# Redesigning a minibinder for a bacterial thioredoxin

The target was the bacterial thiol reductase thioredoxin: MTPPTPLPPYSPETLGRAEADALPGPTVLEFGANWCSICQGATPAIAEALAGKALRHLRIEDGRGRPLGRAYGVKLWPTLVMLQDGREVARVVRPQGPQDVTTALATLTG

The starting binder was: QKYKKFLKEGKKLLLEAYDDDGDVYFIAFDEKTKTYYFGWSDDDDEAAQEITESDAKKAMEEYIKEELQQ

Predicted starting complex, target first:
């Protein structure tokens, strides 16, 4: 098998927009698809940037029948939406390396 | 109907699927650039992103499987 990254696969959303707006503290919502090779290629950079961080990281399927990505206006994969107490404070579209993610993480507070 | 304009620009439609809200999800191929796309469109918004041929095949298989399981 091919589990080259420590991050779990994308899974169907378990919350809607209203529930996401109510999440306490720092959260990273990562939207993508398991078949998406661009998402797979970006996973090591995302994992490196988020390693050891005290935050909630949810990897969420986007596409047909998955309304949460539409609710956040996600257009390209992967997209990371960064929430502080449910409020979007940053997003990263198709990170090119871990610095893209860590730069955006600076907008979050513990 | 913005995705139809996108397809008229030389892209061949490979798969088209609708959700209950009438939003369209599609896979297309641009023969000039040999590029596959996955996208969606609704009344006011649309997006398309480049994907590989392998990605396009996997996505089509997934959508066909979903249609057969309904």
């Amino acid at each position: 098998m091919t589990p080259p990254t420590p991050l779990p696969p994308y899974s169907p959303e378990t919350l809607g927009r209203a529930e996401a707006d109510a999440l306490p503290g720092p959260t990273v919502l990562e939207f993508g698809a398991n078949w998406c090779s661009i998402c797979q290629g970006a996973t090591p950079a995302i994992a490196e940037a988020l390693a050891g961080k005290a935050l909630r990281h949810l990897r969420i399927e986007d596409g047909r029948g998955r309304p949460l990505g539409r609710a956040y206006g996600v257009k390209l994969w992967p997209t990371l939406v960064m929430l502080q107490d449910g409020r979007e404070v940053a997003r990263v579209v198709r990170p090119q390396g871990p610095q893209d993610v860590t730069t955006a993480l600076a907008t979050l507070t513990g | 109907q913005k995705y139809k304009k996108f397809l008229k620009e030389g892209k061949k439609l490979l798969l088209e699927a609708y959700d209950d809200d009438g939003d369209v999800y599609f896979i297309a191929f641009d023969e000039k650039t040999k590029t596959y796309y996955f996208g969606w469109s609704d009344d006011d918004d649309e997006a398309a992103q480049e994907i590989t041929e392998s990605d396009a095949k996997k996505a089509m298989e997934e959508y066909i499987k979903e249609e057969l399981q309904q």

Structures and binding changes alike are a model's predictions for each variant, not measurements.

## Y25F+Q49N+A59L

With Y25F+Q49N+A59L, predicted binding was far weaker, and the model could not place the binder reliably. In the parent, Y25 had rested against target G63 and R64, and A59 against target W35. Q49, on strand 4, had hydrogen-bonded to target R94 and the W77 backbone. The shorter asparagine may not have reached those partners, though any of the replacements could have been responsible.

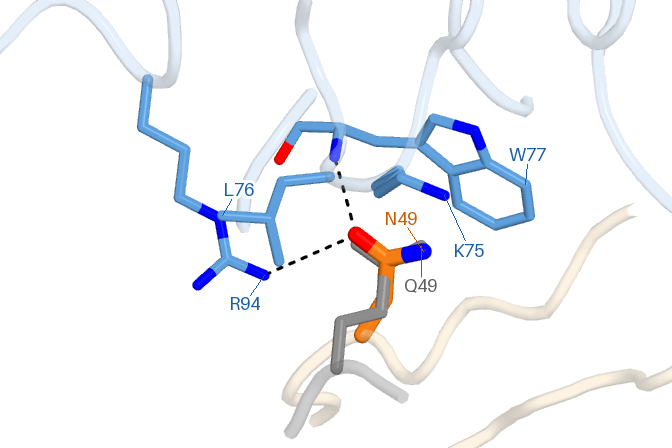
Q49N beside target K75, L76, W77 and R94, with the old side chain gray, the new one orange and target residues blue. The close-ups each come from a single predicted structure, whose polar contacts are dashed; the description keeps to bonds found in a majority of the models.

## D19Y+F38I+E62R

D19Y+F38I+E62R ranked far worse and gave no dependable complex. D19 had only grazed target R64, while E62 had hydrogen-bonded to target W35. F38, on strand 3, had lain against target W35 and W77, and a branched isoleucine may have been a poor substitute for its flat ring.

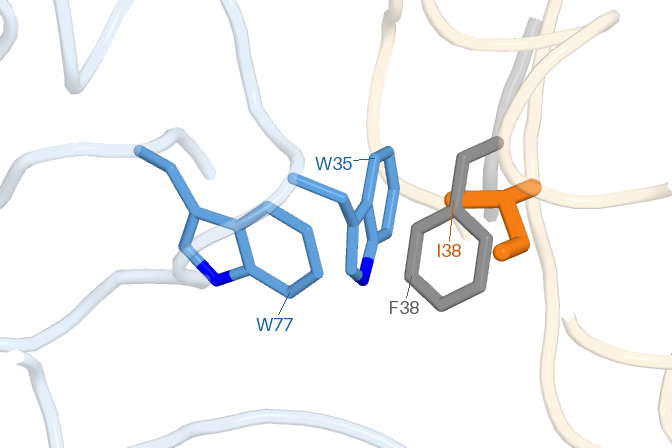
F38I with target W35 and W77.

## E46D+E62H

E46D+E62H was predicted to be neutral, so the parent stayed. Position 46 remained marginal to target K75. On helix 2, H62 removed a negative charge near target E61 but traded the hydrogen bond to target W35 for packing, changes that may have cancelled out.

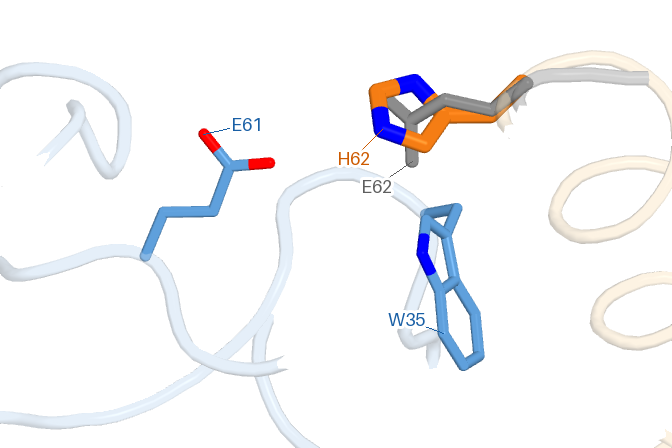
E62H with target W35 and E61.

## Y25K+D45W

The modelled interaction became much weaker with Y25K+D45W, leaving the binding mode uncertain. Lysine replaced a ring with a positive charge beside target R64, and tryptophan removed the loop acid that had paired with target K75. Both plausibly suited this basic surface poorly.

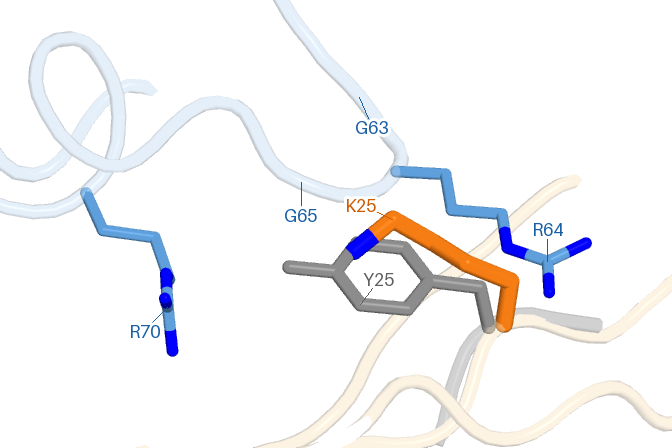
Y25K with target G63, R64, G65 and R70.

## D21Y+D23Y+Y25W+E67Y

D21Y+D23Y+Y25W+E67Y ranked better and became the parent. Neither aspartate had made steady contact, but Y21, in a loop, now met target G65 and P67, and Y23, on strand 2, met target R70. W25 kept target G63 and R64 and also reached R70, while binder D19 gained a hydrogen bond to the target G65 backbone.

Aromatic faces pack well against proline and arginine, and together the new rings probably outweighed the salt bridge to target R64 lost through E67Y.

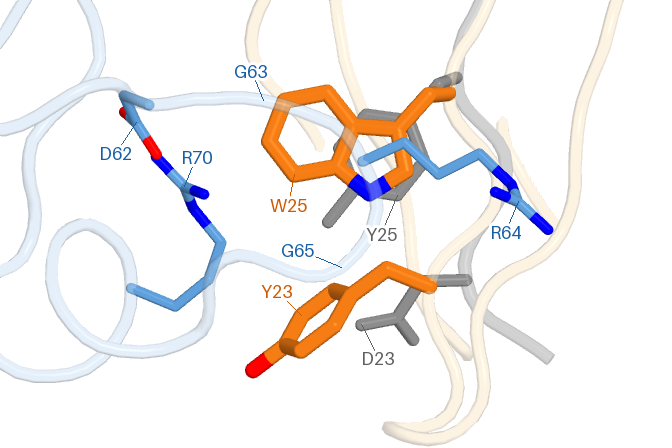
Y25W and D23Y with target D62, G63, R64, G65 and R70.

## F38M+D55S

F38M+D55S was predicted to be strongly deleterious. M38 still touched both target tryptophans. On helix 2, D55 had hydrogen-bonded to both the side chain and backbone of target S37. S55 kept the former and bonded to the target W35 backbone, but lost the S37 backbone and C36. Losing either the ring or the carboxylate could have loosened this patch.

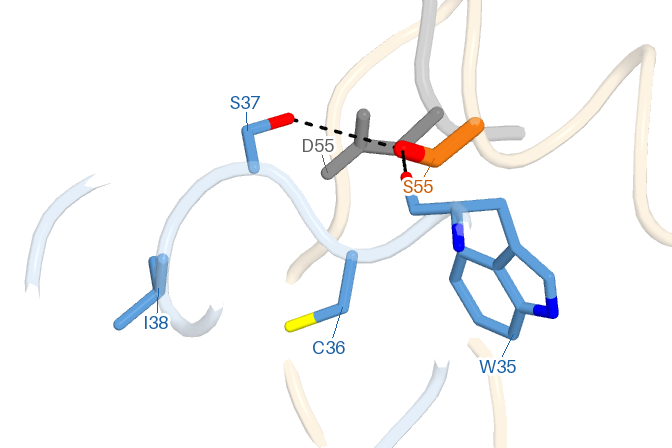
D55S with target W35, C36, S37 and I38.

## Y23D+D55M+A59F

Predicted binding fell sharply with Y23D+D55M+A59F, and no convincing arrangement emerged. The variant took away the ring on target R70 and the hydrogen-bonding group at target S37. It also put a bulky side chain where alanine had fitted against target W35, possibly crowding it.

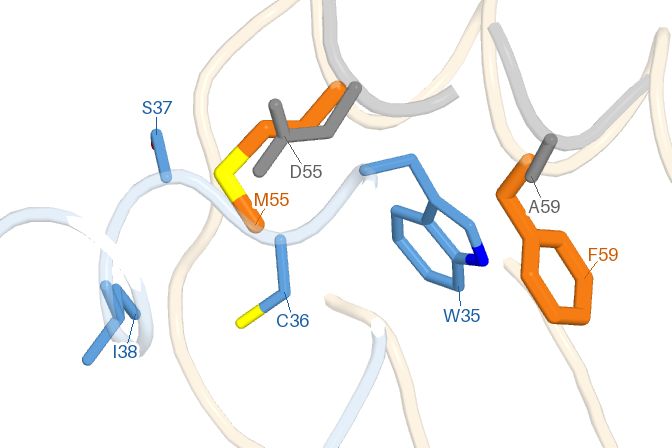
D55M and A59F with target W35, C36, S37 and I38.

## A17D+D55M+A59W

A17D+D55M+A59W ranked worse. D17 found no steady partner, and M55 touched only target W35, giving up the S37 hydrogen bonds. W59 reached beyond target W35 to G63 and R64, but the binder shifted, and its Y18 and D19 lost their hydrogen bonds to the target's R64–G65 loop. The added bulk may have pushed it out of register.

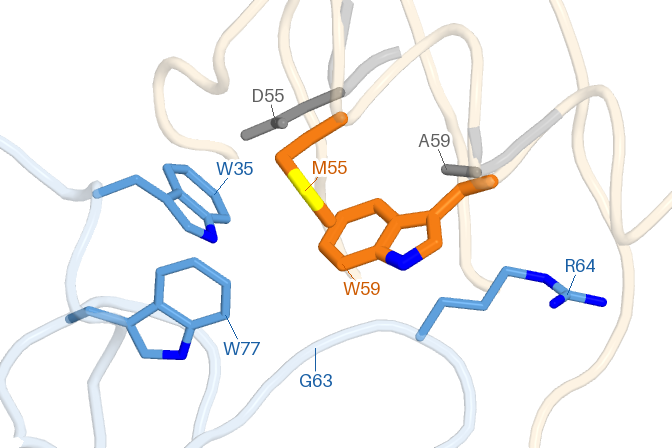
D55M and A59W with target W35, G63, R64 and W77, the old binder laid onto the new pose.

## A17S+Y18F+Y23F+A47P

A17S+Y18F+Y23F+A47P made the modelled interaction far weaker. S17 gained a hydrogen bond to target R64, and F23 lay against target P67 and R70. However, F18 lost its backbone hydrogen bond to target R64, and P47 no longer packed against target K75. Proline lacks a backbone NH and may have distorted strand 4.

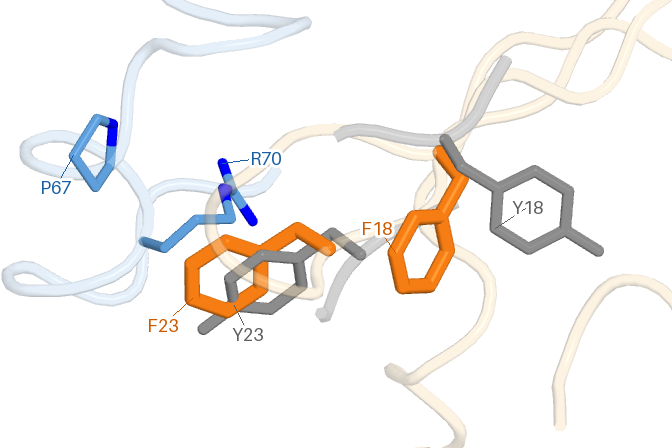
Y23F and Y18F with target P67 and R70.

## D45N+E50H+A59I

The ranking dropped steeply for D45N+E50H+A59I. Neutral N45 lost the salt bridge to target K75, the clearest change and a plausible cause. H50 was as peripheral to target I38 and R94 as the glutamate had been. I59 still touched target W35, though its branched side chain may have fitted the helix less well.

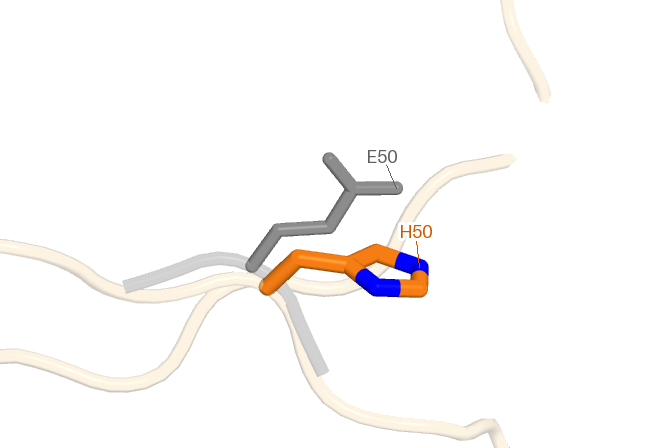
E50H, with no target residue close enough to be drawn.

## K12E+E62K

Predicted binding was stronger with K12E+E62K, which became the new parent. Position 12, on strand 1, made no steady contact before or after. At 62, an acid close to target E61 gave way to a lysine that formed a salt bridge with it. Turning repulsion into attraction was the likeliest explanation, although E62K was never tried alone.

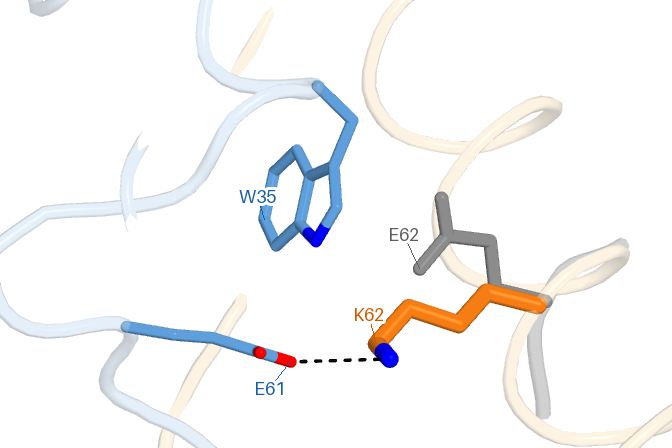
E62K with target W35 and E61.

## Y18R+F38D+A47G

Y18R+F38D+A47G ranked much worse, with no trustworthy docking. Arginine brought a positive charge near target R64, aspartate replaced the ring against target W35 and W77, and glycine removed the methyl group against target K75. A charge beside the tryptophans may have been especially costly.

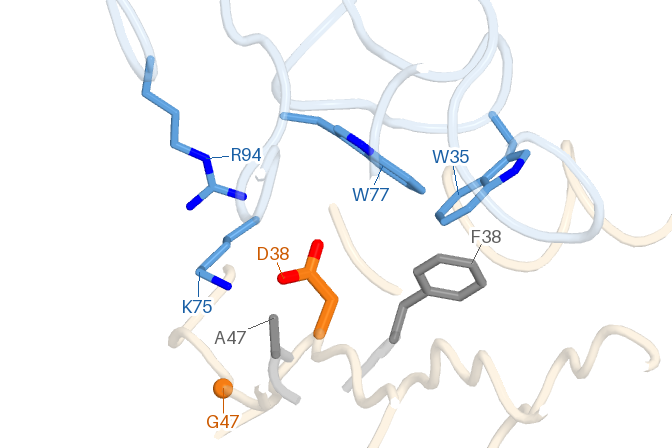
F38D and A47G with target W35, K75, W77 and R94.

## A17I+Y18P+D20K

A17I+Y18P+D20K was predicted to be beneficial and was carried forward. On strand 1, I17 packed against target R64, which alanine had only brushed. P18 kept the backbone hydrogen bond to that arginine, so the tyrosine ring was not needed for it, and position 20 stayed clear of the target.

Binder Y63 gained contact with target W35, while its hydrogen bond and binder E66's salt bridge to target R64 disappeared. Better nonpolar packing may have more than compensated.

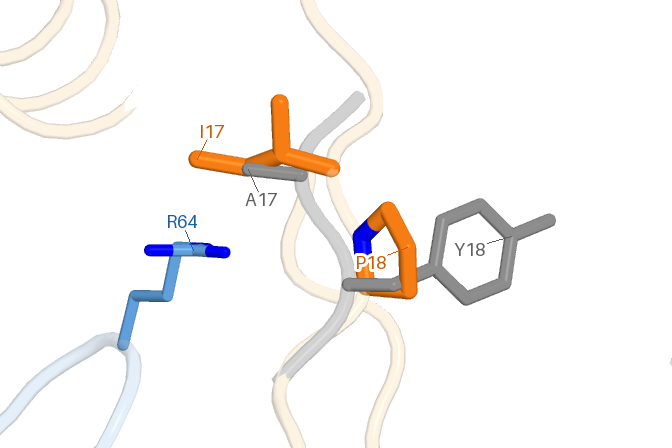
Y18P and A17I with target R64.

## K58R+Q70M

K58R+Q70M left predicted binding essentially unchanged and was not kept. On helix 2, R58 hydrogen-bonded to the backbone of target W35, where lysine had packed against that residue, apparently an even trade. The binder's terminal residue remained on the fringe of target R64.

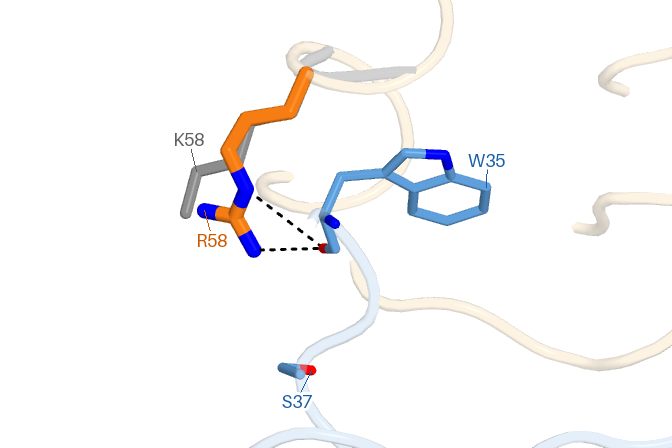
K58R with target W35 and S37.

## D19E+Y23H+D55R+K62R

D19E+Y23H+D55R+K62R was predicted to be highly deleterious, and its placement was unreliable. It altered the binder's contacts with target G65, R70, S37 and E61 at once. Arginine at 55 could not accept hydrogen bonds as aspartate had, making it a plausible culprit. R62 preserved the charge, but both variants carrying it fared badly, so it could not be assumed to stand in for lysine.

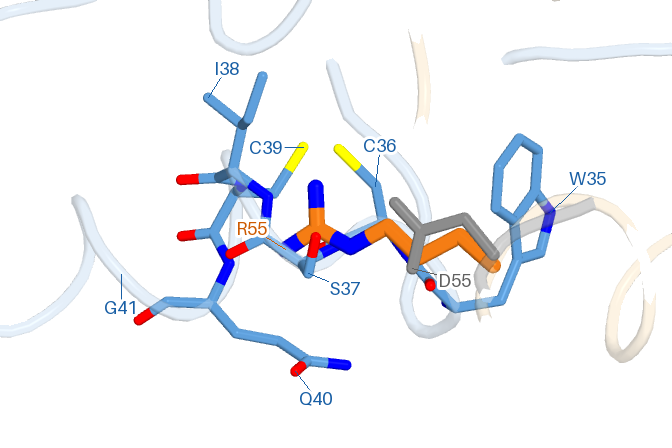
D55R with target W35, C36, S37, I38, C39, Q40 and G41, the variant laid onto the earlier design's pose.

## I17V+Y23L+D55E+A59S

I17V+Y23L+D55E+A59S ranked far below the parent. V17 and L23 kept their partners, target R64 and R70, and E55 held both hydrogen bonds to target S37 while losing C36. S59 hardly reached target W35, binder K58 and Y63 lost it, and binder K62 lost its salt bridge. Binder Y63 and E66 regained polar contacts with target R64, but a looser hold by helix 2 around W35 probably mattered more.

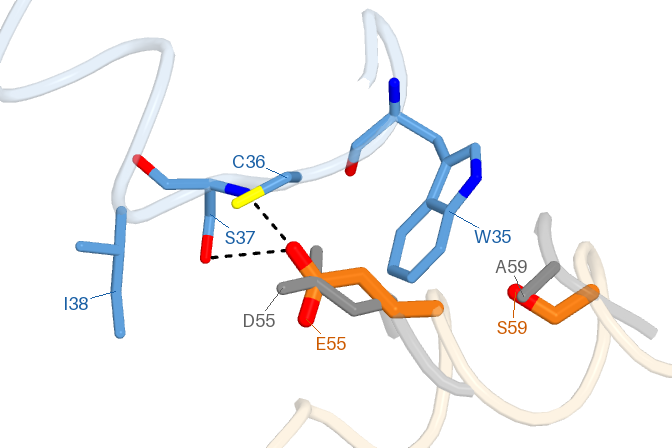
D55E and A59S with target W35, C36, S37 and I38.

## The final design

The best design combined D21Y+D23Y+Y25W+E67Y, K12E+E62K and A17I+Y18P+D20K. It ranked far better than the start, with a confidently predicted interface.

Its sequence was: QKYKKFLKEGKELLLEIPDKYGYVWFIAFDEKTKTYYFGWSDDDDEAAQEITESDAKKAMEKYIKEYLQQ

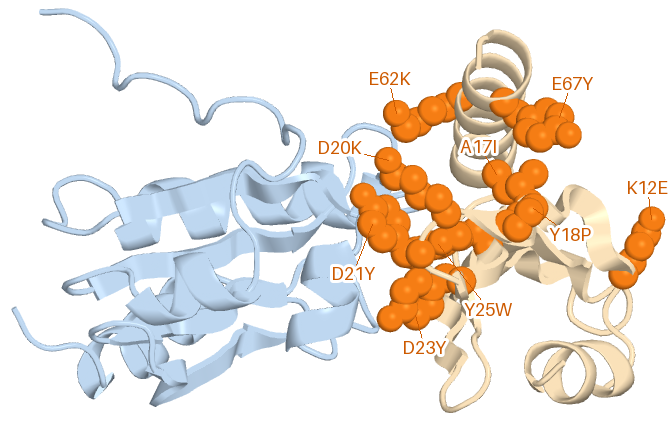
The final complex, with the target pale blue, the binder pale orange and side chains that differ from the start as orange spheres.

## What this target wants from a binder

The predictions favored a close fit around target W35, supplied by the binder's aromatic F38 and Y63, small A59, and I51 and K58. Beside it, they favored a short acid at 55 to hydrogen-bond with target S37. Along the target's G63–R70 stretch, they favored rings at binder positions 21, 23 and 25, nonpolar bulk at 17, and hydrogen bonds from the backbone of 18 and from D19.

The best model also paired binder K62 with target E61 and binder D45 with target K75. Binder Q49 bonded to target W77 and R94, while binder W40 and A47 lay against target R70 and K75, respectively.

The predictions argued against replacing binder F38, D45, Q49 or D55, enlarging A59, or putting proline or glycine at 47. Every variant with such a change ranked worse, though each carried other replacements too, so these preferences remain inferences.